Designing a Minibinder Against uS17

The target is the small ribosomal subunit protein uS17 from the Terrabacteria group, with this sequence: MAVERNRRKTRIGIVVSDKMDKTVTVALEDFVRHSLYGKAVKTTKKVKAHDENNECNIGDKVRIMETRPLSKDKRWRLVNIVEKVK
The starting binder, a 92-residue minibinder, reads: SDEEEFDRIVERYNRLLDDFFRFMRSGEMEDARRTLRLMIMYLEMAIEVAERAGASREVMRQLRENLRDVREILELVIEYLEEERRRRRRSR
The structures and the binding effects described here are all model predictions, and none should be read as an experimental finding.

Problem: The first candidate makes three changes in helix 3 of the starting design, which is the first running best: N66H, E72K and I73L. Asn66 touches the target's Thr43 and hydrogen-bonds to the backbone of Thr44, Glu72 forms a salt bridge with the target's Lys46, and Ile73 rests against Val16 and Lys46. What happens when all three change together?

Solution: The combination is predicted to be strongly deleterious, so the starting design stays. His66 keeps both of Asn66's contacts and Leu73 adds Thr44, but Lys72 has no salt bridge, and nearby Asp69 loses its contacts with Lys46. A likely contributor is charge, since E72K sets a positive side chain against a positive lysine. The three changes cannot be separated.

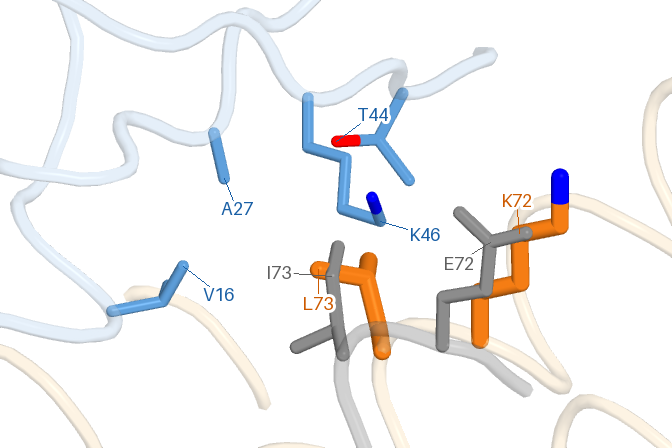
I73L and E72K, with the old side chains in gray, the new ones in orange and the target's Val16, Ala27, Thr44 and Lys46 in blue. Each close-up shows one of several predicted models, with close polar atoms joined by dashes; the discussion ignores those that don't recur across predictions.

Problem: Phe6, in helix 1, lies against the target's Leu36 and Tyr37. The next candidate is the single change F6Y, which keeps the aromatic ring and adds a hydroxyl. Does a polar group help here?

Solution: This candidate comes out ahead in the prediction, and F6Y is carried forward into the running best. Tyr6 keeps Leu36 and Tyr37 and also contacts the target's His34, including by a hydrogen bond. The ring probably preserves the greasy contact while the hydroxyl gives the histidine a polar partner.

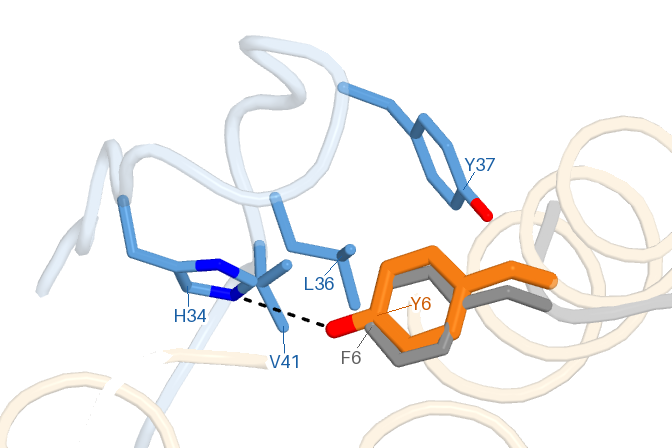
F6Y, shown with the target's His34, Leu36, Tyr37 and Val41.

Problem: Glu3 sits near the start of helix 1, against the target's Tyr37. The change E3V replaces an acid with a small hydrophobic side chain. Does that suit a tyrosine neighbor?

Solution: By the model, the valine version is less likely to bind, and Glu3 stays. Val3 still touches Tyr37, and no other contact is seen to change, so the contacts do not explain the result.

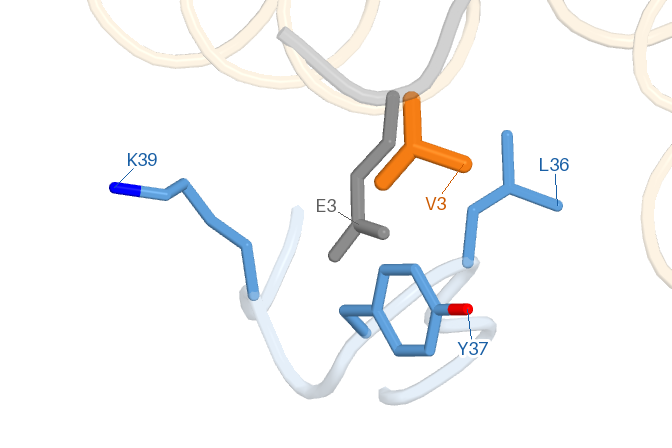
E3V, shown with the target's Leu36, Tyr37 and Lys39.

Problem: Asn14, in helix 1, touches the target's Lys42 and hydrogen-bonds to its backbone. Can the much larger tyrosine of N14Y fill the same place?

Solution: The prediction is neutral, and the running best is unchanged. Tyr14 keeps both contacts with Lys42. Around it, Glu3 gains a salt bridge with the target's Lys39, while Val10 loses Val41 and Phe21 loses Glu29. The even result may reflect the polar contact that both side chains can make.

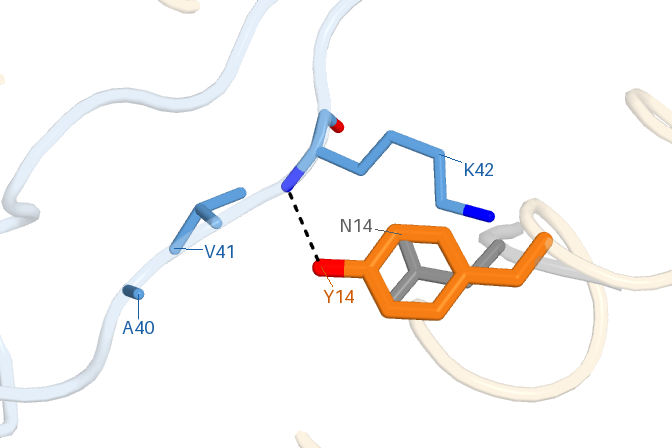
N14Y, shown with the target's Ala40, Val41 and Lys42.

Problem: Three changes come together: A50V in helix 2, with E72D and L76F in helix 3. Ala50 only grazes the target's Leu36, Glu72 pairs with Lys46, and Leu76 rests on Ser17 and Thr25. Do a shorter acid and a larger ring fit as well?

Solution: The trio is predicted to impair binding and is not kept. Yet Val50 still grazes Leu36, Asp72 still pairs with Lys46, Phe76 adds Val16, and Asp69 gains its own salt bridge with Lys46. Nothing in these contacts accounts for the poorer result, and it cannot be pinned on one change.

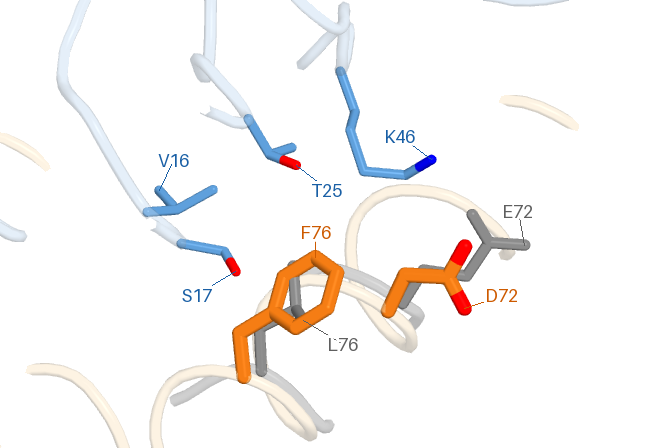
L76F and E72D, shown with the target's Val16, Ser17, Thr25 and Lys46.

Problem: This candidate combines D18L and F21L in helix 1 with E72I in helix 3. Asp18 pairs with the target's Lys42 although Glu29 is close by, Phe21 covers Ile14, Ala27 and Glu29, and Glu72 pairs with Lys46. Can hydrophobic side chains take over from two acids?

Solution: The triple change is inferior by the score, and the running best stands. Leu18 has no lasting contact with the target, Leu21 only brushes Ile14, and Ile72 touches Lys46 without a salt bridge. Losing two negative charges that face lysines probably costs something, as may the smaller side chain at 21, but their shares are unknown.

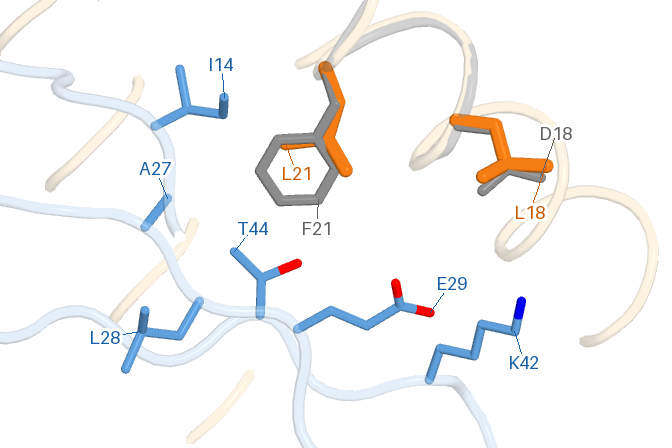
F21L and D18L, shown with the target's Ile14, Ala27, Leu28, Glu29, Lys42 and Thr44.

Problem: E3Y and Y13F in helix 1 are tried with N66D in helix 3. Glu3 touches the target's Tyr37, Tyr13 lightly meets Lys42, and Asn66 touches Thr43 and hydrogen-bonds to the backbone of Thr44. Would two aromatic side chains and an acid do better?

Solution: The candidate comes out behind in the prediction, and none of the three is adopted. Tyr3 adds Leu36 and Phe13 is much as Tyr13 was, but Asp66 exchanges its bond to the Thr44 backbone for one to Thr43. That lost backbone contact is a plausible cause, though E3Y and Y13F may share the blame.

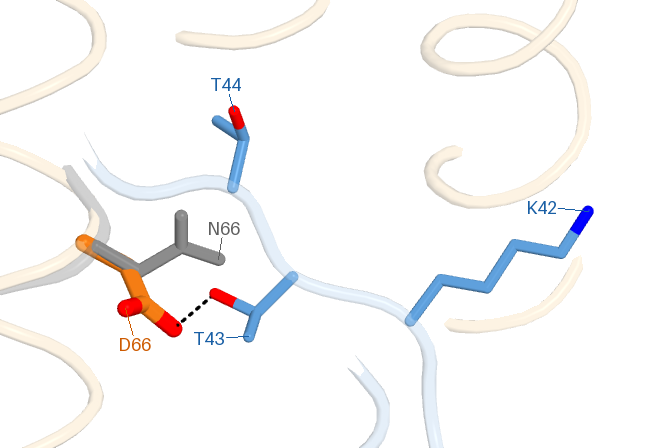
N66D, shown with the target's Lys42, Thr43 and Thr44.

Problem: E3M in helix 1, A53N in helix 2 and Y80F in helix 3 are made together. Glu3 touches the target's Tyr37, Ala53 lies at the edge of Leu36 and Tyr37, and Tyr80 rests on Ile58. What do these three do as a set?

Solution: Binding is predicted to be impaired, so the running best remains. Met3 and Phe80 keep their old partners, and Asn53 gains a hydrogen bond to Tyr37. Elsewhere, Asp7 loses a salt bridge with the target's Lys39. That loss may matter, but the contacts single out no culprit.

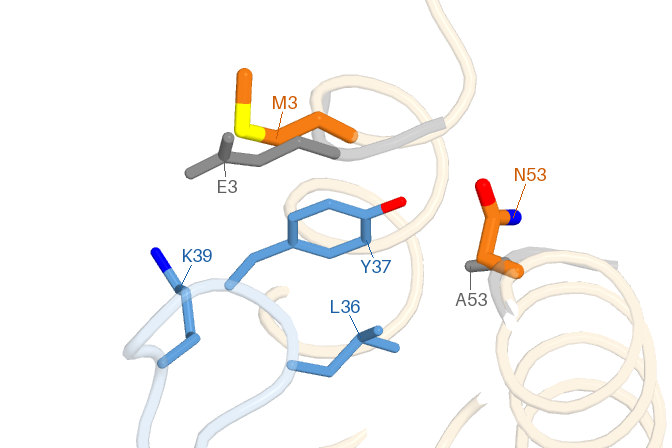
A53N and E3M, shown with the target's Leu36, Tyr37 and Lys39.

Problem: Three hydrophobic side chains are cut back: V10S in helix 1, and V59A and L76G in helix 3. Val10 touches the target's Val41, Val59 touches His34, and Leu76 covers Ser17 and Thr25. How much do these contacts matter?

Solution: The candidate falls far behind in the prediction and is dropped. Ser10 and Ala59 keep only the edge of their former contacts, and Gly76, with no side chain, has none. The likely reason is the combined loss of hydrophobic surface, though no single position can be blamed.

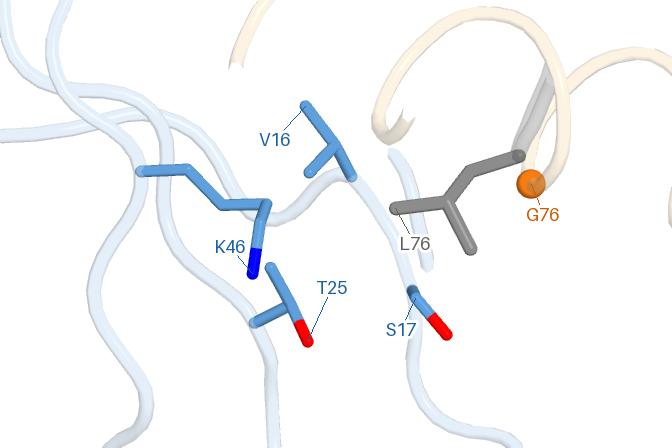
L76G, shown with the target's Val16, Ser17, Thr25 and Lys46.

Problem: Ile73, in helix 3, lies between the target's Val16 and the side chain of Lys46. The single change I73D swaps a greasy side chain for a charged one. Does the lysine make up for the lost hydrophobic contact?

Solution: It roughly does: I73D is predicted to be neutral, and Ile73 stays. Asp73 forms a salt bridge with Lys46 and a hydrogen bond to Thr44 but gives up Val16. Other contacts shift both ways, including a lost salt bridge between the binder's Arg25 and the target's Glu83. New charge pairing probably offsets lost hydrophobic contact.

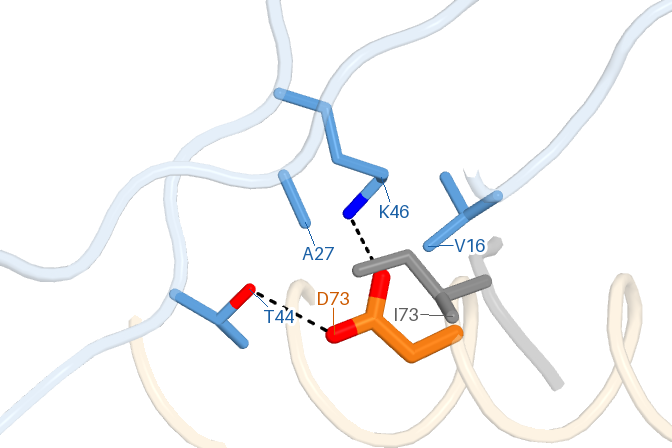
I73D, shown with the target's Val16, Ala27, Thr44 and Lys46.

Problem: Phe21, in helix 1, covers the target's Ile14, Ala27 and Glu29. F21L is now tried alone. Is a smaller, non-aromatic side chain enough?

Solution: The leucine version is less likely to bind, by the model, and Phe21 is retained. Leu21 still reaches Ile14 and Glu29 but no longer Ala27. The smaller side chain probably covers this hydrophobic patch less well. Asp7 also loses its salt bridge with the target's Lys39, while Tyr13 gains Val41.

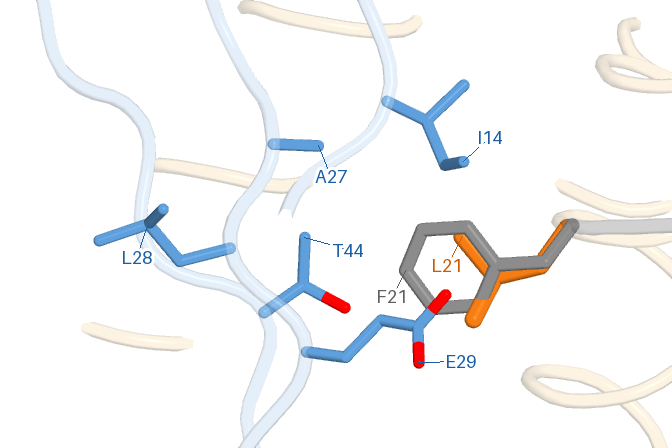
F21L, shown with the target's Ile14, Ala27, Leu28, Glu29 and Thr44.

Problem: Y6F and R25Y in helix 1 join E83K in helix 3. Tyr6 hydrogen-bonds to the target's His34. Arg25 pairs with the target's Glu83 and hydrogen-bonds to the backbone of Gly59 and Lys84, and the binder's own Glu83 pairs with the target's Lys19. What if all three change?

Solution: The set is predicted to be strongly deleterious, and the running best keeps all three original residues. Phe6 loses His34. Tyr25 hydrogen-bonds to the target's Glu83 but loses the salt bridge and both of those backbone contacts, and Lys83 makes no lasting contact. Fewer polar and charged pairings probably explain much of the drop, in shares that cannot be assigned.

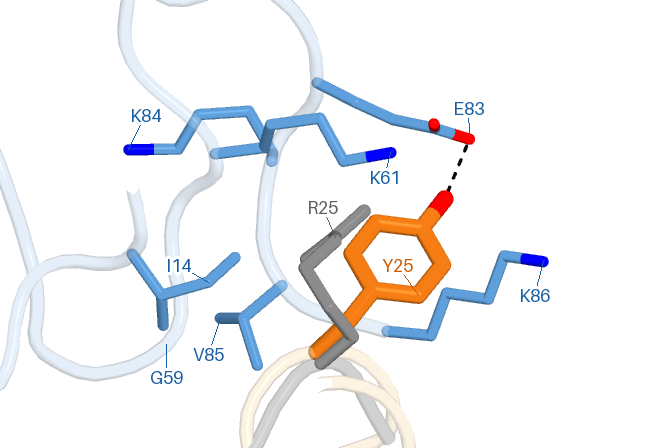
R25Y, shown with the target's Ile14, Gly59, Lys61, Glu83, Lys84, Val85 and Lys86.

Problem: Asn66, in helix 3, touches the target's Thr43 and hydrogen-bonds to the backbone of Thr44. N66R puts a long, positive side chain there. Is the extra reach useful?

Solution: By the score, arginine is inferior, and Asn66 stays. Arg66 reaches the backbone of Val41 and Lys42 instead of Thr44, and Ile73 loses its contact with Val16. A bulky positive side chain is probably a poor match for a stretch of target rich in lysine, even with new hydrogen bonds.

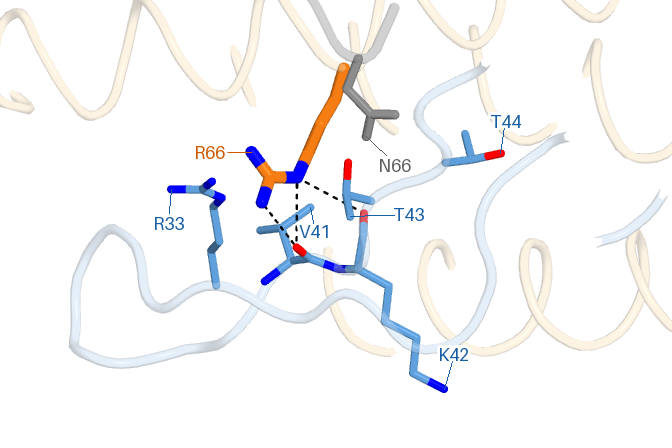
N66R, shown with the target's Arg33, Val41, Lys42, Thr43 and Thr44.

Problem: S26N at the end of helix 1, A53L in helix 2 and E83F in helix 3 are combined. Ser26 grazes the target's Val85 and Lys86, Ala53 grazes Leu36 and Tyr37, and Glu83 pairs with Lys19. Does more bulk pay?

Solution: The trio is predicted to impair binding and is set aside. Leu53 makes a fuller contact with Tyr37 and Asn26 behaves like Ser26, but Phe83 finds no lasting partner. Salt bridges to the target's Lys19 and, from Asp7, to Lys39 are lost, which may outweigh the gain at 53. The changes remain entangled.

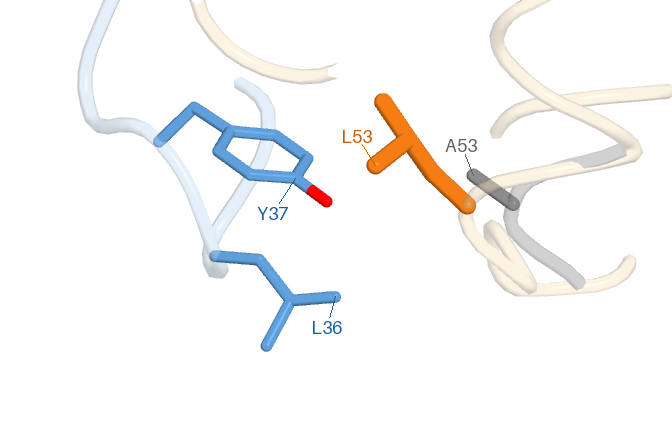
A53L, shown with the target's Leu36 and Tyr37.

Problem: E3A and L17V in helix 1 are paired with V70T in helix 3. Glu3 touches the target's Tyr37, Leu17 lies on Lys42, and Val70 just meets Thr44. All three new side chains are smaller or more polar. Is that a cost?

Solution: The trio is predicted to be beneficial, and all three changes join F6Y in the running best. Ala3 still touches Tyr37, Val17 keeps Lys42 and adds Glu29, and Thr70 is much as before. Nearby, Val10 gains Lys39, and Tyr13 gains Val41 and a hydrogen bond to the backbone of Lys42. These added contacts fit the gain, but no one change can claim it.

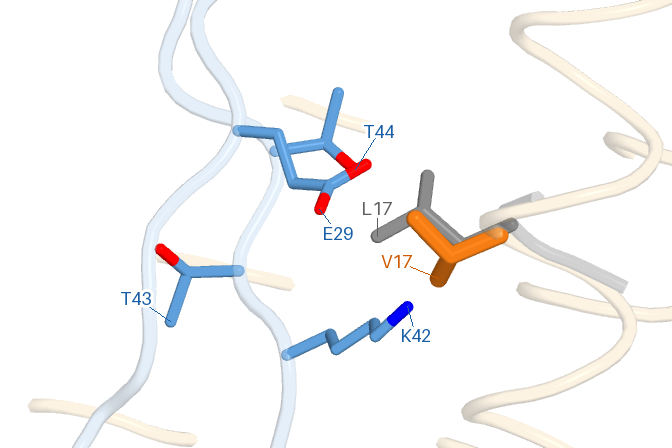
L17V, shown with the target's Glu29, Lys42, Thr43 and Thr44.

Problem: D7S and S26E in helix 1 come with E83A in helix 3. In the new running best, Asp7 just reaches the target's Lys39, Ser26 grazes Val85 and Lys86, and Glu83 grazes Lys19. Does moving these charges matter?

Solution: The candidate is level with the running best in the prediction, so nothing is adopted. Ser7 hydrogen-bonds to Lys39, Glu26 still only grazes its neighbors, and Ala83 makes no lasting contact. Glu79 now pairs with Lys19, which may make up for the acid lost at 83.

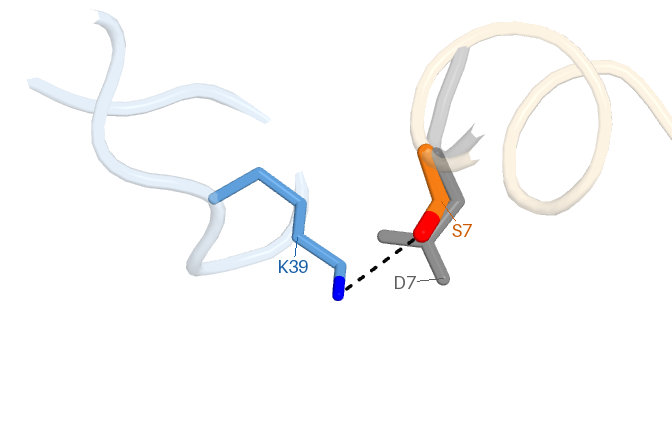
D7S, shown with the target's Lys39.

Problem: Tyr13, in helix 1, touches the target's Val41 and Lys42 and hydrogen-bonds to the backbone of Lys42. Y13H offers a smaller aromatic ring that is also polar. Can it stand in?

Solution: Y13H is predicted to be neutral, and Tyr13 stays. His13 keeps the hydrogen bond to the Lys42 backbone but loses the broader contact with Val41 and Lys42. The retained polar contact may be why so little changes.

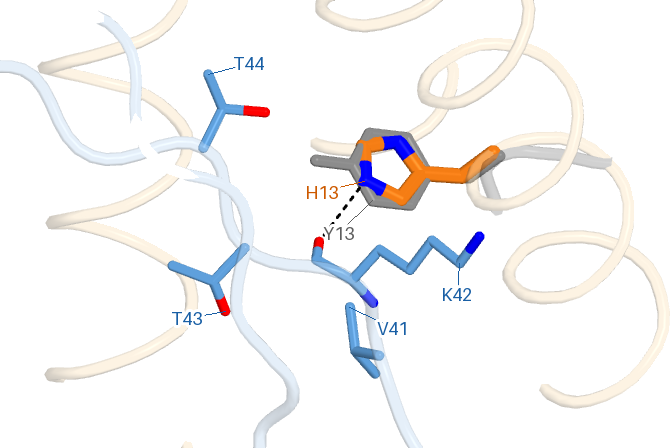
Y13H, shown with the target's Val41, Lys42, Thr43 and Thr44.

Problem: D7S returns, this time alone. Asp7 lies in helix 1 at the edge of the target's Lys39. What does the serine do by itself?

Solution: It makes no clear difference in the prediction, and Asp7 is kept. Ser7 again hydrogen-bonds to Lys39, but Val10 loses its contact with Lys39 and Asp69 loses one with Lys46. Small gains and losses probably cancel.

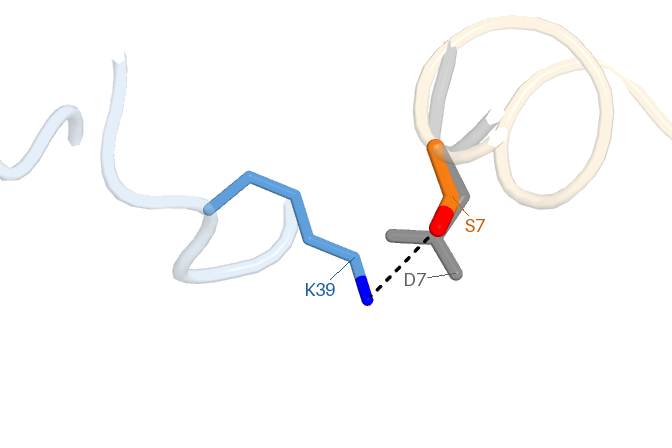
D7S on its own, shown with the target's Lys39.

The overall best is the running best at this point, the starting design with F6Y, E3A, L17V and V70T: SDAEEYDRIVERYNRLVDDFFRFMRSGEMEDARRTLRLMIMYLEMAIEVAERAGASREVMRQLRENLRDTREILELVIEYLEEERRRRRRSR

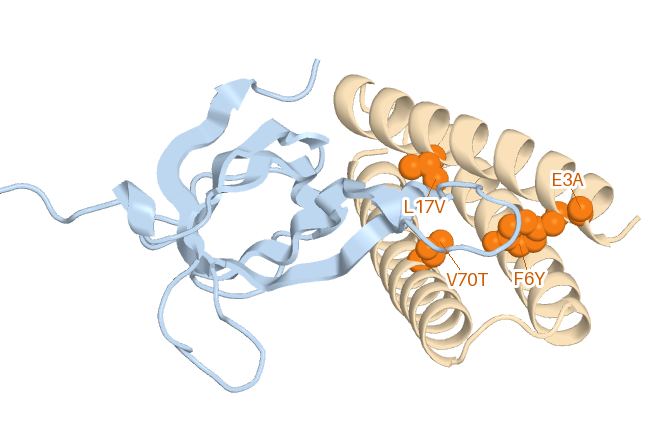
The whole final complex, with the target in pale blue, the binder in pale orange and the side chains that differ from the start as orange spheres.

What does this target want from a binder? The predictions favor an aromatic side chain with a hydroxyl at position 6, beside the target's His34, Leu36 and Tyr37, and a full phenylalanine at 21, over Ile14 and Ala27. Both rest on single changes. At 66 they favor the compact, neutral asparagine: arginine is worse alone, and histidine and aspartate appear only in losing combinations.

Acids at 18 and 72 suit the target's Lys42 and Lys46, and leucine at 76 suits Ser17 and Thr25, but the evidence there comes from combined changes. So does the case for Arg25 near the target's Glu83. Position 3 is subtle, since valine alone is worse while alanine sits in a winning trio. Positions 7, 13, 14 and 73 each tolerate at least one quite different side chain, provided a polar or charged contact remains.

What to avoid, by the same predictions, is added positive charge facing Lys42 to Lys46, and trimming several hydrophobic contacts at once. New contacts alone are no guarantee, as several losing candidates gain some.